Reshaping a nanobody against a DUF6876 protein

The starting design was a 116-residue nanobody modelled against a DUF6876 domain-containing protein from Arsenicibacter rosenii, its three CDR loops resting on a helix and the neighboring strand and loops.

Target sequence: MTPAEKADHLTKELRRFTGTVTWFRHILFPKYLYTEGVRFLAEEAEAYWLIEMIFAFQTKPVIRNAGYFQAWDLIVHDNKTATLTCENGNCDLVFTHHLTFTDFPLPKVKMFFIHDTLLLTSEY

Starting nanobody: EVQLQASGGGLVQAGGSLRLSCAASRSLSSFPFLGWYRQAPGKQRELVASILYDGLTFYPDSVKGRFAISRDNAENTVYLQMNSLKPEDTAVYYCNTRDKKGRNFWGQGTQVTVSS

The predicted pose of the binder on its target:
């Protein structure tokens, strides 16, 4: 499967996740949960690092002060760098983190972190 | 698959320091998450330090400012520098790595005992 075919496949499969019946507790950050859709993304895109990064950033005051609703957006650039941003519930940009390299297979992905639970936007 | 070997534990007086090492059986550059955990008797295992592939580090409040994680990719080794040790830091310390697919690999623990 080519990279473009993998990206197309993942995009189509991610749209199938419109809710969750099961929540998963993260072993490294046990107070946080993630949905079936986030687990699928992490496994199929080899992206547990992204989930773990978002959970780890919850220790920063600027993130803790963003409230119970956060929008996390990953943009992968053509040179294989990436930008990860967090917006609060009022669409204010509160945090930006630059990645010097990623092999994440999609050009972008957005997730919500709501009441200590990470979910795909399609699951909201 | 990777094998991890933690070492450097021992007995130290309160206020003292220890440096733990975790040697990996292969290159750590392919592991986006490296961490140190500890477990005291009768307690759950807890994260005390982690470092990501881009060098970003994380610490819980209980050790922040006292512990420092680092890695040496040339030696395939992760370190935990523990300063200003307290009796409540007494535990078995484990190193961990996590691959991109979320598989956890644990080293054998090393005992740290902090006397008052």
């Amino acid at each position: 499967m080519t990279p473009a075919e993998k990206a197309d496949h993942l995009t189509k499969e991610l749209r199938r996740f419109t809710g969750t019946v099961t929540w998963f507790r993260h072993i490294l950050f046990p107070k946080y949960l993630y949905t079936e859709g986030v687990r699928f993304l992490a496994e199929e895109a080899e992206a547990y690092w992204l989930i773990e990064m978002i959970f780890a950033f919850q220790t920063k005051p600027v993130i803790r002060n963003a409230g119970y609703f956060q929008a996390w957006d990953l943009i992968v650039h053509d040179n294989k760098t990436a930008t990860l941003t967090c917006e609060n519930g009022n669409c204010d940009l509160v945090f930006t983190h630059h990645l010097t390299f990623t092999d994440f297979p999609l050009p972008k992905v957005k997730m919500f972190f709501i009441h200590d639970t990470l979910l795909l936007t399609s699951e909201y | 698959e990777v094998q991890l070997q933690a070492s450097g534990g021992g007995l130290v007086q309160a206020g003292g320091s220890l440096r733990l090492s975790c040697a990996a059986s292969r290159s750590l550059s392919s592991f986006p998450f490296l961490g140190w955990y500890r477990q005291a008797p009768g307690k759950q295992r807890e994260l005390v330090a982690s470092i990501l592939y881009d060098g970003l580090t994380f610490y819980p409040d209980s050790v922040k400012g006292r512990f420092a994680i680092s890695r040496d990719n040339a030696e395939n080794t992760v370190y935990l520098q523990m300063n200003s040790l307290k009796p409540e830091d007494t535990a078995v310390y484990y190193c961990n790595t996590r691959d991109k697919k979320g598989r956890n690999f644990w080293g054998q623990g090393t005992q740290v005992t902090v006397s008052s």

All structures and binding effects here were computed, not measured. Numbering runs sequentially along each chain rather than by an antibody scheme, and residues are the nanobody's unless marked as the target's.

CDR1 and the framework lay against target Leu28, Phe29 and Trp49. CDR2 covered the helix around target Met53 and Phe57 and hydrogen-bonded to target His97 and Phe101. In CDR3, Arg98 and Lys100 formed salt bridges with target Glu52 and Asp103, respectively.

The first step combined Leu34→His, Tyr53→Leu and Leu56→Ile. Leu34 had no stable contact, Tyr53 lay on target Trp49 and bonded to the target Phe101 backbone, and Leu56 touched target Phe57 and His97. Predicted affinity fell far below that of the start. The variant could not be placed reliably, perhaps partly because leucine lacks tyrosine's ring and hydroxyl.

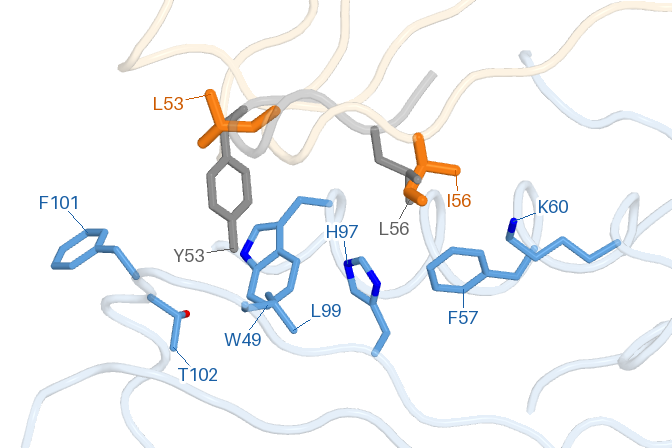
Leu56→Ile and Tyr53→Leu near target Trp49, Phe57 and Phe101, with old side chains gray, new ones orange and target residues blue. These views use one predicted model apiece and draw its polar contacts as dashes; the text counts only contacts that most of the models share.

Next came Phe33→Leu, Leu52→Tyr and Phe58→His. Phe33 had rested on target Leu28, Leu52 on target Met53, and Phe58 on target Ala56 and Phe57. In silico, these swaps lowered affinity. No dependable pose emerged; reshaping three nonpolar contacts together may have spoiled the fit.

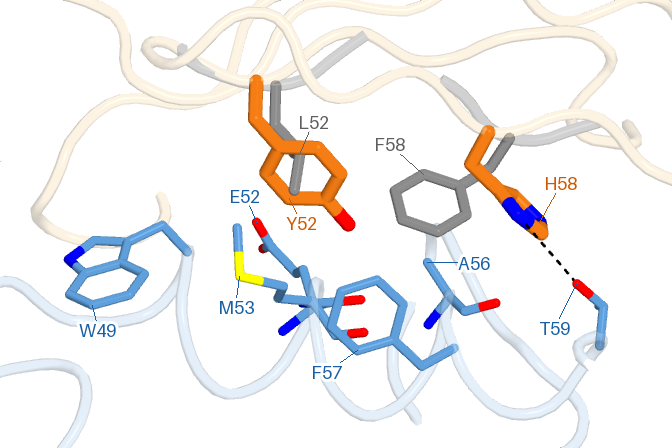
Phe58→His and Leu52→Tyr near target Met53, Ala56 and Phe57.

Pro32→Leu, Phe33→Tyr and Arg98→Asn altered residues touching target Trp49, Leu28 and Glu52, respectively. Together they were a predicted setback for binding. The placement was uncertain, but neutral asparagine could not have kept arginine's salt bridge, a plausible cost.

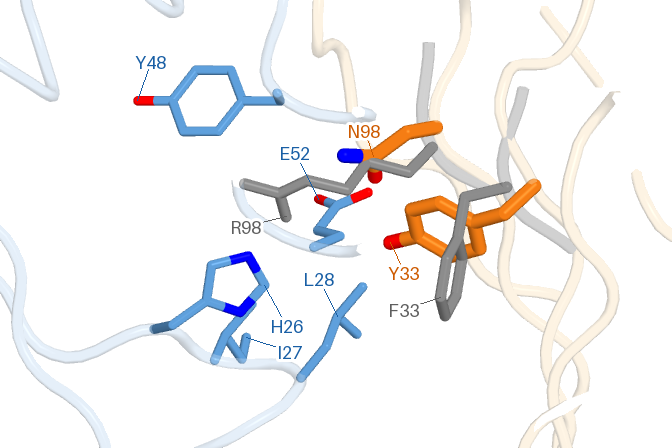
Arg98→Asn and Phe33→Tyr, overlaid on the earlier pose, near target Leu28 and Glu52.

Pro32→Thr, Leu34→Met and Leu56→Val replaced the proline on target Trp49, a leucine with no lasting contact, and the leucine on target Phe57 and His97. The computed effect on binding was favorable, and all three swaps carried forward as the current lead. Thr32 stayed on target Trp49, Val56 kept target His97, and Met34 remained out of contact. Framework Tyr37 gained a hydrogen bond to the target Leu28 backbone, suggesting better seating, though no single swap can be credited.

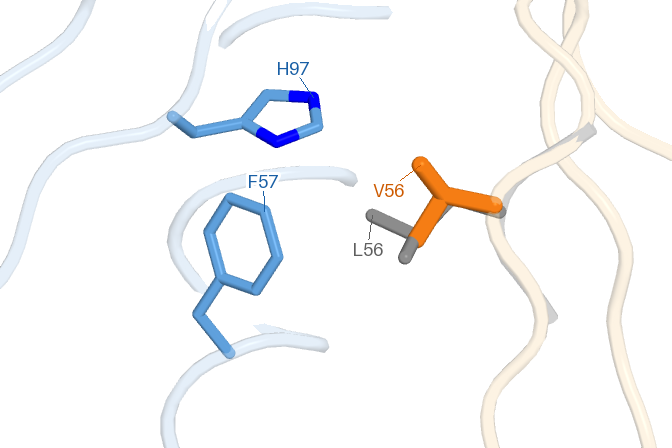
Leu56→Val beside target Phe57 and His97.

Phe58→Trp and Arg98→Tyr changed the ring on target Ala56 and Phe57 and the arginine that touched target Leu28 and Tyr48 while pairing with target Glu52. Interaction was predicted to be strongly disfavored relative to the current lead. No trustworthy pose was found; tryptophan's bulk and the missing positive charge were both possible causes.

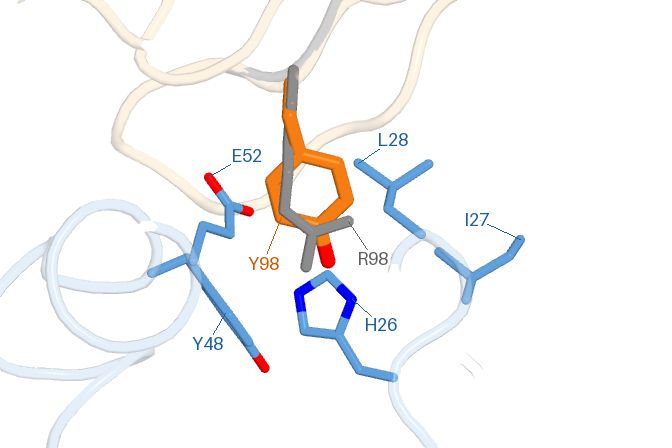
Arg98→Tyr near target Leu28, Tyr48 and Glu52.

Arg98→Tyr was then paired with Tyr53→Gln, which removed the ring lying on target Trp49 and Leu99. The model suggested lower affinity than the current lead's. Tyr98 spread across target His26, Ile27, Leu28 and Glu52 without a salt bridge, while Gln53 only grazed target Trp49 and lacked the backbone bond. Thr32 gained a hydrogen bond to target Glu52, but Leu47 left target Phe29. The new contacts apparently could not repay the losses.

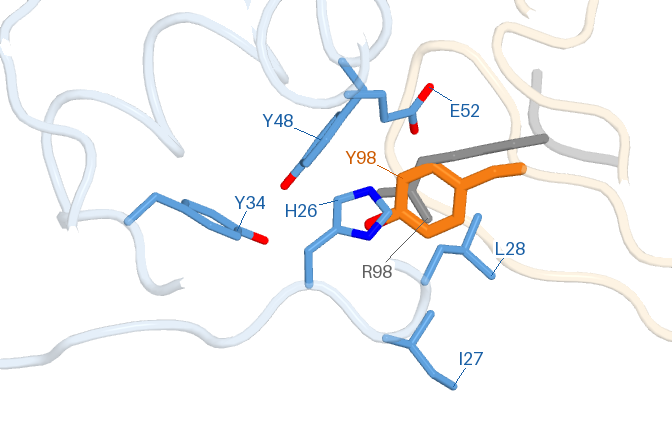
Arg98→Tyr among target His26, Ile27, Leu28 and Glu52.

The following step made Phe58→Tyr, Gly102→Glu and Asn104→Glu. Phe58 sat on target Ala56 and Phe57, Gly102 brushed target Tyr48, and Asn104 brushed target Ile27 and Leu28. Computed affinity dropped sharply against the current lead. With no reliable pose, contacts offered no explanation.

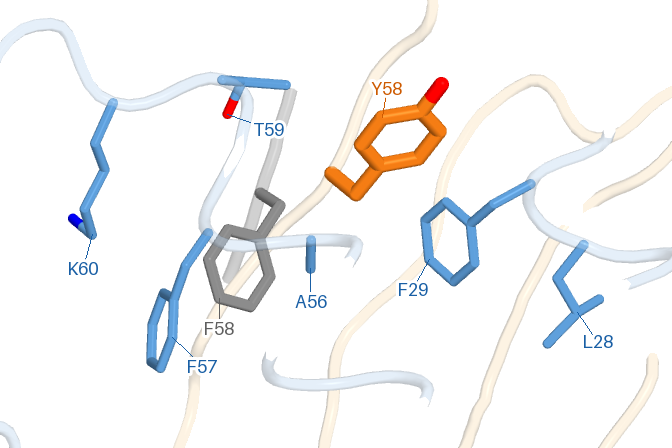
Phe58→Tyr near target Phe29, Ala56 and Phe57.

Thr57→Leu, at a position without stable contact, came with Gly102→Glu, at the glycine skimming target Tyr48. In silico, the pair raised affinity and became the current lead. Glu102 packed against target Tyr48 despite nearby, like-charged target Glu52, while Leu57 made no steady contact. The pose shifted: Tyr53 reached target Met53, Asp54 gained target Leu99 and a bond to the target Thr100 backbone, and Tyr37 and Phe33 let go of target Leu28 and Phe29, respectively. A closer CDR2 fit may have outweighed those losses.

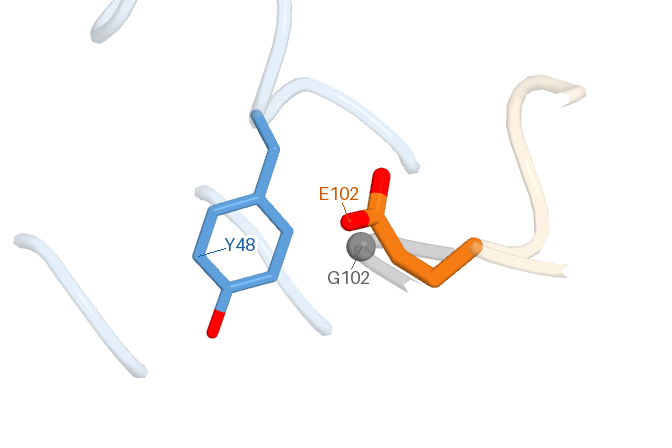
Gly102→Glu beside target Tyr48.

Tyr53→Gln and Asp54→Leu replaced the ring on target Trp49, Met53 and Leu99 and the aspartate bonded to target Thr100. They were a major predicted setback for binding. The pose was unresolved, but leucine's side chain cannot hydrogen-bond, and glutamine had already made little contact at position 53.

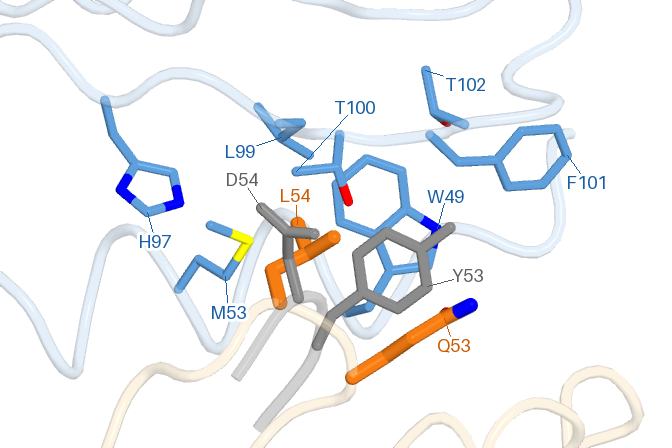
Asp54→Leu and Tyr53→Gln, overlaid on the earlier pose, near target Trp49, Leu99 and Thr100.

Leu52→Tyr and Phe58→Trp enlarged a leucine lightly touching target Phe29, Glu52 and Ala56 and the ring now on target Phe29 and Ala56. The computed effect on binding was highly unfavorable. No convincing placement resulted, possibly because larger rings crowded the helix.

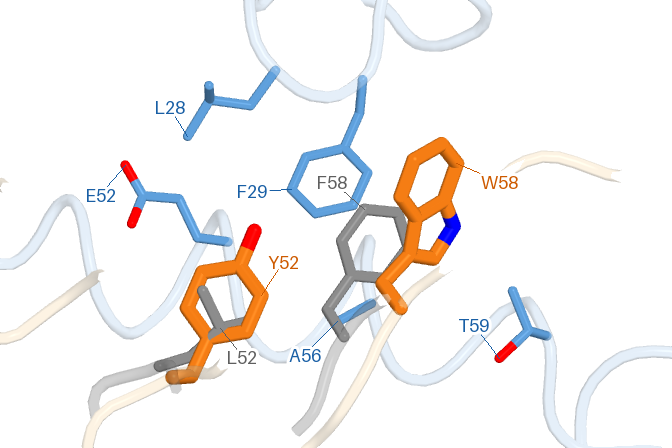
Phe58→Trp and Leu52→Tyr near target Phe29, Glu52 and Ala56.

Phe33→Ile and Phe58→Arg exchanged the rings on target Leu28 and on target Phe29 and Ala56. Interaction was predicted to be heavily disfavored. The pose was again uncertain; a charged arginine probably suited that nonpolar patch poorly.

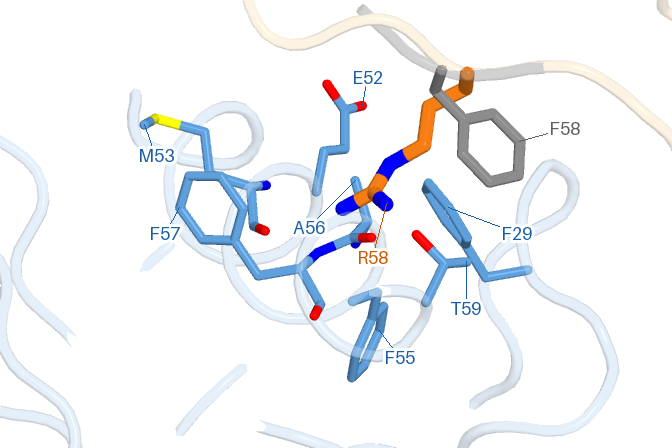
Phe58→Arg, overlaid on the earlier pose, near target Phe29 and Ala56.

Thr32→Phe and Asp54→Val changed the threonine on target Trp49 and the aspartate against target Leu99 and Thr100. The model put affinity much lower than before and gave no firm pose. As with earlier variants, bulk at 32 or a nonpolar residue at 54 may have been responsible.

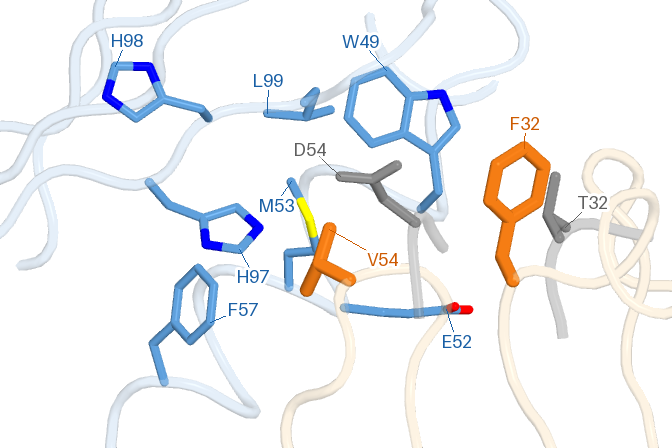
Asp54→Val and Thr32→Phe near target Trp49, His97 and Leu99.

Phe58→Tyr, on target Phe29 and Ala56, was next joined by Glu102→Asn, on target Tyr48. Predicted affinity decreased greatly relative to the current lead. Tyr58 added target Thr59, Asn102 kept target Tyr48, and Tyr37 regained target Leu28, but Thr32 lost target Trp49. Removing a like-charge pairing might have been expected to help, so the contacts explain this poorly.

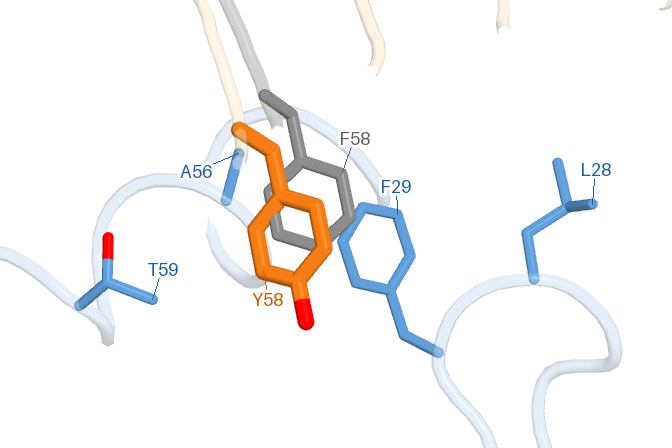
Phe58→Tyr beside target Phe29, Ala56 and Thr59.

Phe33→Ala and Lys101→Arg altered the ring on target Leu28 and the lysine paired with target Glu46. In silico, affinity fell steeply. Arg101 preserved the salt bridge, whereas Ala33 left target Leu28 and scarcely reached target Glu52. Tyr37 returned to target Leu28 and Thr32 left target Trp49. Lost CDR1 packing seemed the likelier cause.

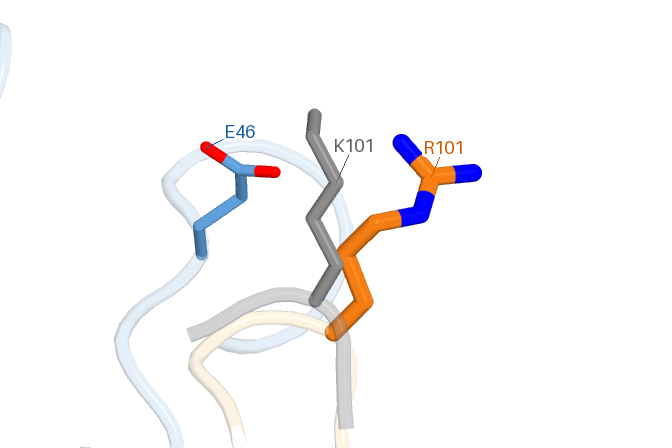
Lys101→Arg beside target Glu46.

Phe58→Tyr, on target Phe29 and Ala56, was then combined with Asn104→Glu, at a position by now out of contact. The pair was a predicted improvement for binding and became the current lead. Tyr58 kept the same partners and Glu104 found no steady one, leaving the gain unexplained by contacts. This sequence differed from the earlier Tyr58, Glu102, Glu104 variant only by Leu57, so that residue evidently mattered, perhaps by shaping CDR2.

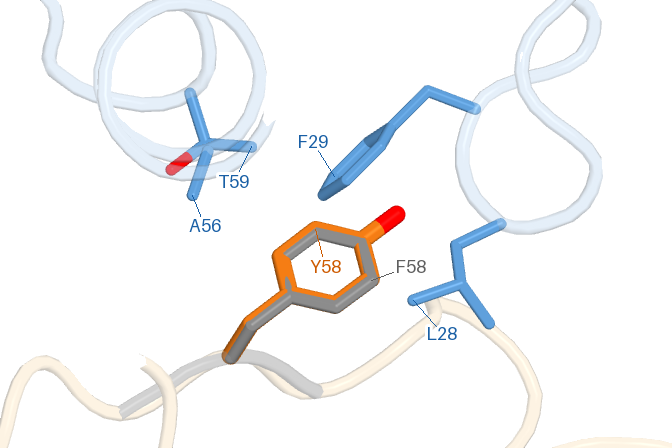
Phe58→Tyr near target Leu28, Phe29 and Ala56.

Phe33→Tyr and Tyr53→Trp modified the rings on target Leu28 and on target Trp49, Met53 and Leu99. The computed effect on binding was severely unfavorable, with no credible pose. Aromatic character alone seemed insufficient, perhaps because these sites demanded a particular shape.

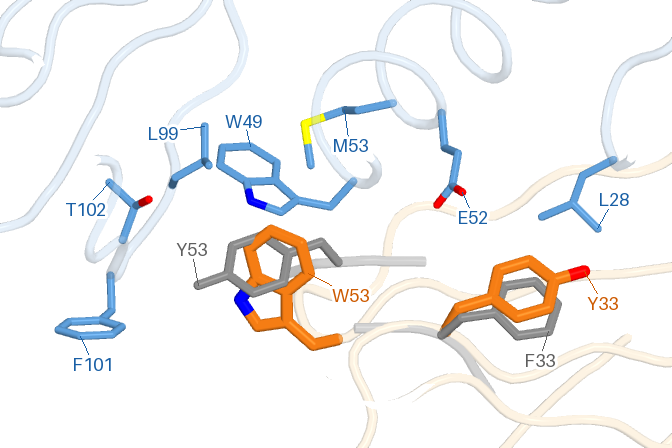
Tyr53→Trp and Phe33→Tyr near target Leu28, Trp49 and Phe101.

Tyr58→Val, Lys101→His and Glu102→Trp replaced contacts with target Phe29 and Ala56, target Glu46, and target Tyr48, respectively. Interaction was predicted to be strongly disfavored. In a shifted pose, Trp102 held target Tyr48, but Val58 traded target Phe29 for target Phe57 and His101 lost the salt bridge. Thr32 also left target Trp49, and Tyr53 left target Met53. New packing by Tyr37 and Leu52 apparently did not compensate.

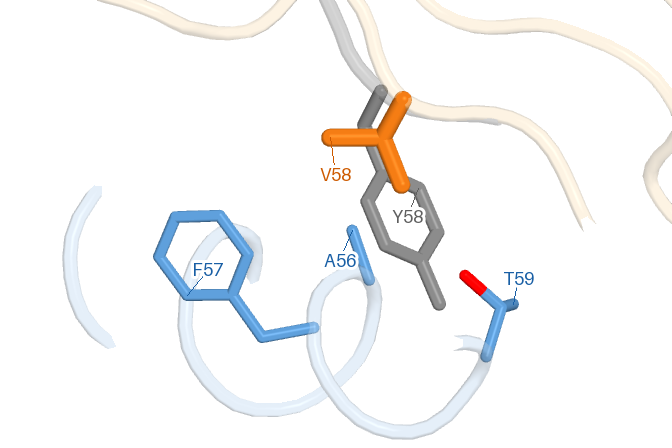
Tyr58→Val, with the earlier binder overlaid on the new pose, near target Ala56 and Phe57.

Phe33→Leu and Val56→Tyr changed the ring on target Leu28 and the valine on target Met53 and Phe57. The model left affinity far below the current lead's. Leu33 kept target Leu28, now joined by Tyr37 and Leu47, and Tyr56 lay on target Phe57 and Lys60. Although Tyr53 gained a bond to target Thr102, Asp54 lost its bond to the target Thr100 backbone, Thr32 left target Trp49, and Leu52 left target Glu52. The larger ring may have displaced CDR2.

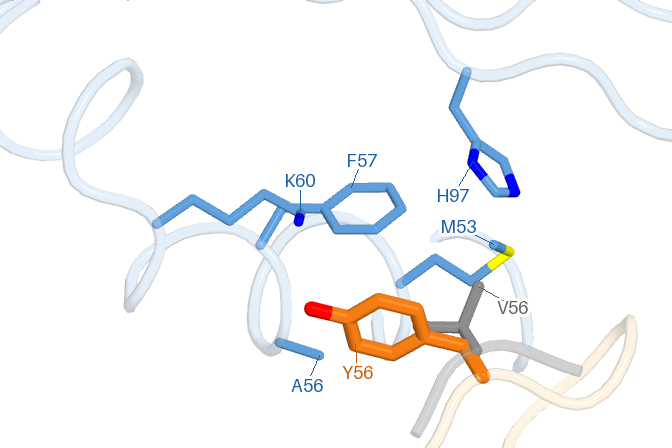
Val56→Tyr near target Met53, Phe57 and Lys60.

The best design overall carried Pro32→Thr, Leu34→Met, Leu56→Val, Thr57→Leu, Phe58→Tyr, Gly102→Glu and Asn104→Glu. It was predicted to bind far better than the start, with a confidently modelled interface.

Final nanobody: EVQLQASGGGLVQAGGSLRLSCAASRSLSSFTFMGWYRQAPGKQRELVASILYDGVLYYPDSVKGRFAISRDNAENTVYLQMNSLKPEDTAVYYCNTRDKKEREFWGQGTQVTVSS

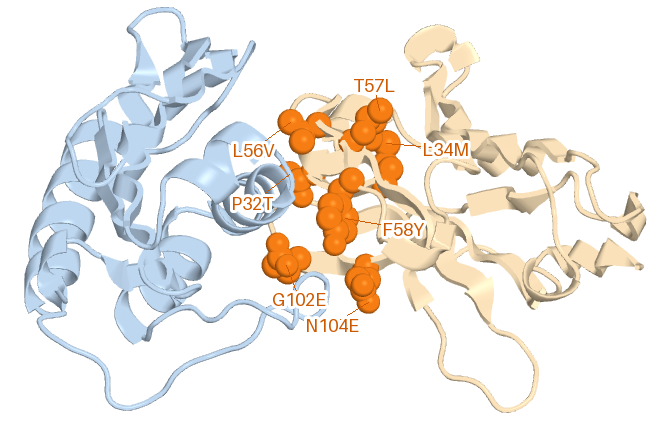
The final complex, with the target pale blue, the nanobody pale orange and side chains differing from the start as orange spheres.

For this target, the predictions favor a nonpolar center with polar anchors around it. Tyr53 covered target Trp49, Met53 and Leu99 and bonded to the target Phe101 backbone, while Asp54 hydrogen-bonded to target His97 and Thr100. Around them, the favored residues were a small threonine at 32 on target Trp49, phenylalanine at 33 on target Leu28, leucine at 52, compact valine at 56 on target Met53 and Phe57, and a six-membered ring at 58 on target Phe29 and Ala56. Positive charges at 98, 100 and 101 met target Glu52, Asp103 and Glu46. Glu102 on target Tyr48 and the noncontacting Leu57 also belonged to the preferred combination.

The predictions argue against extra bulk at 32, 52 or 56, tryptophan at 58, a nonpolar residue at 54, replacing Phe33 or Tyr53, and neutralizing Arg98 or Lys101. Because swaps came in groups, these preferences remain inferences, and they can depend on the surrounding sequence.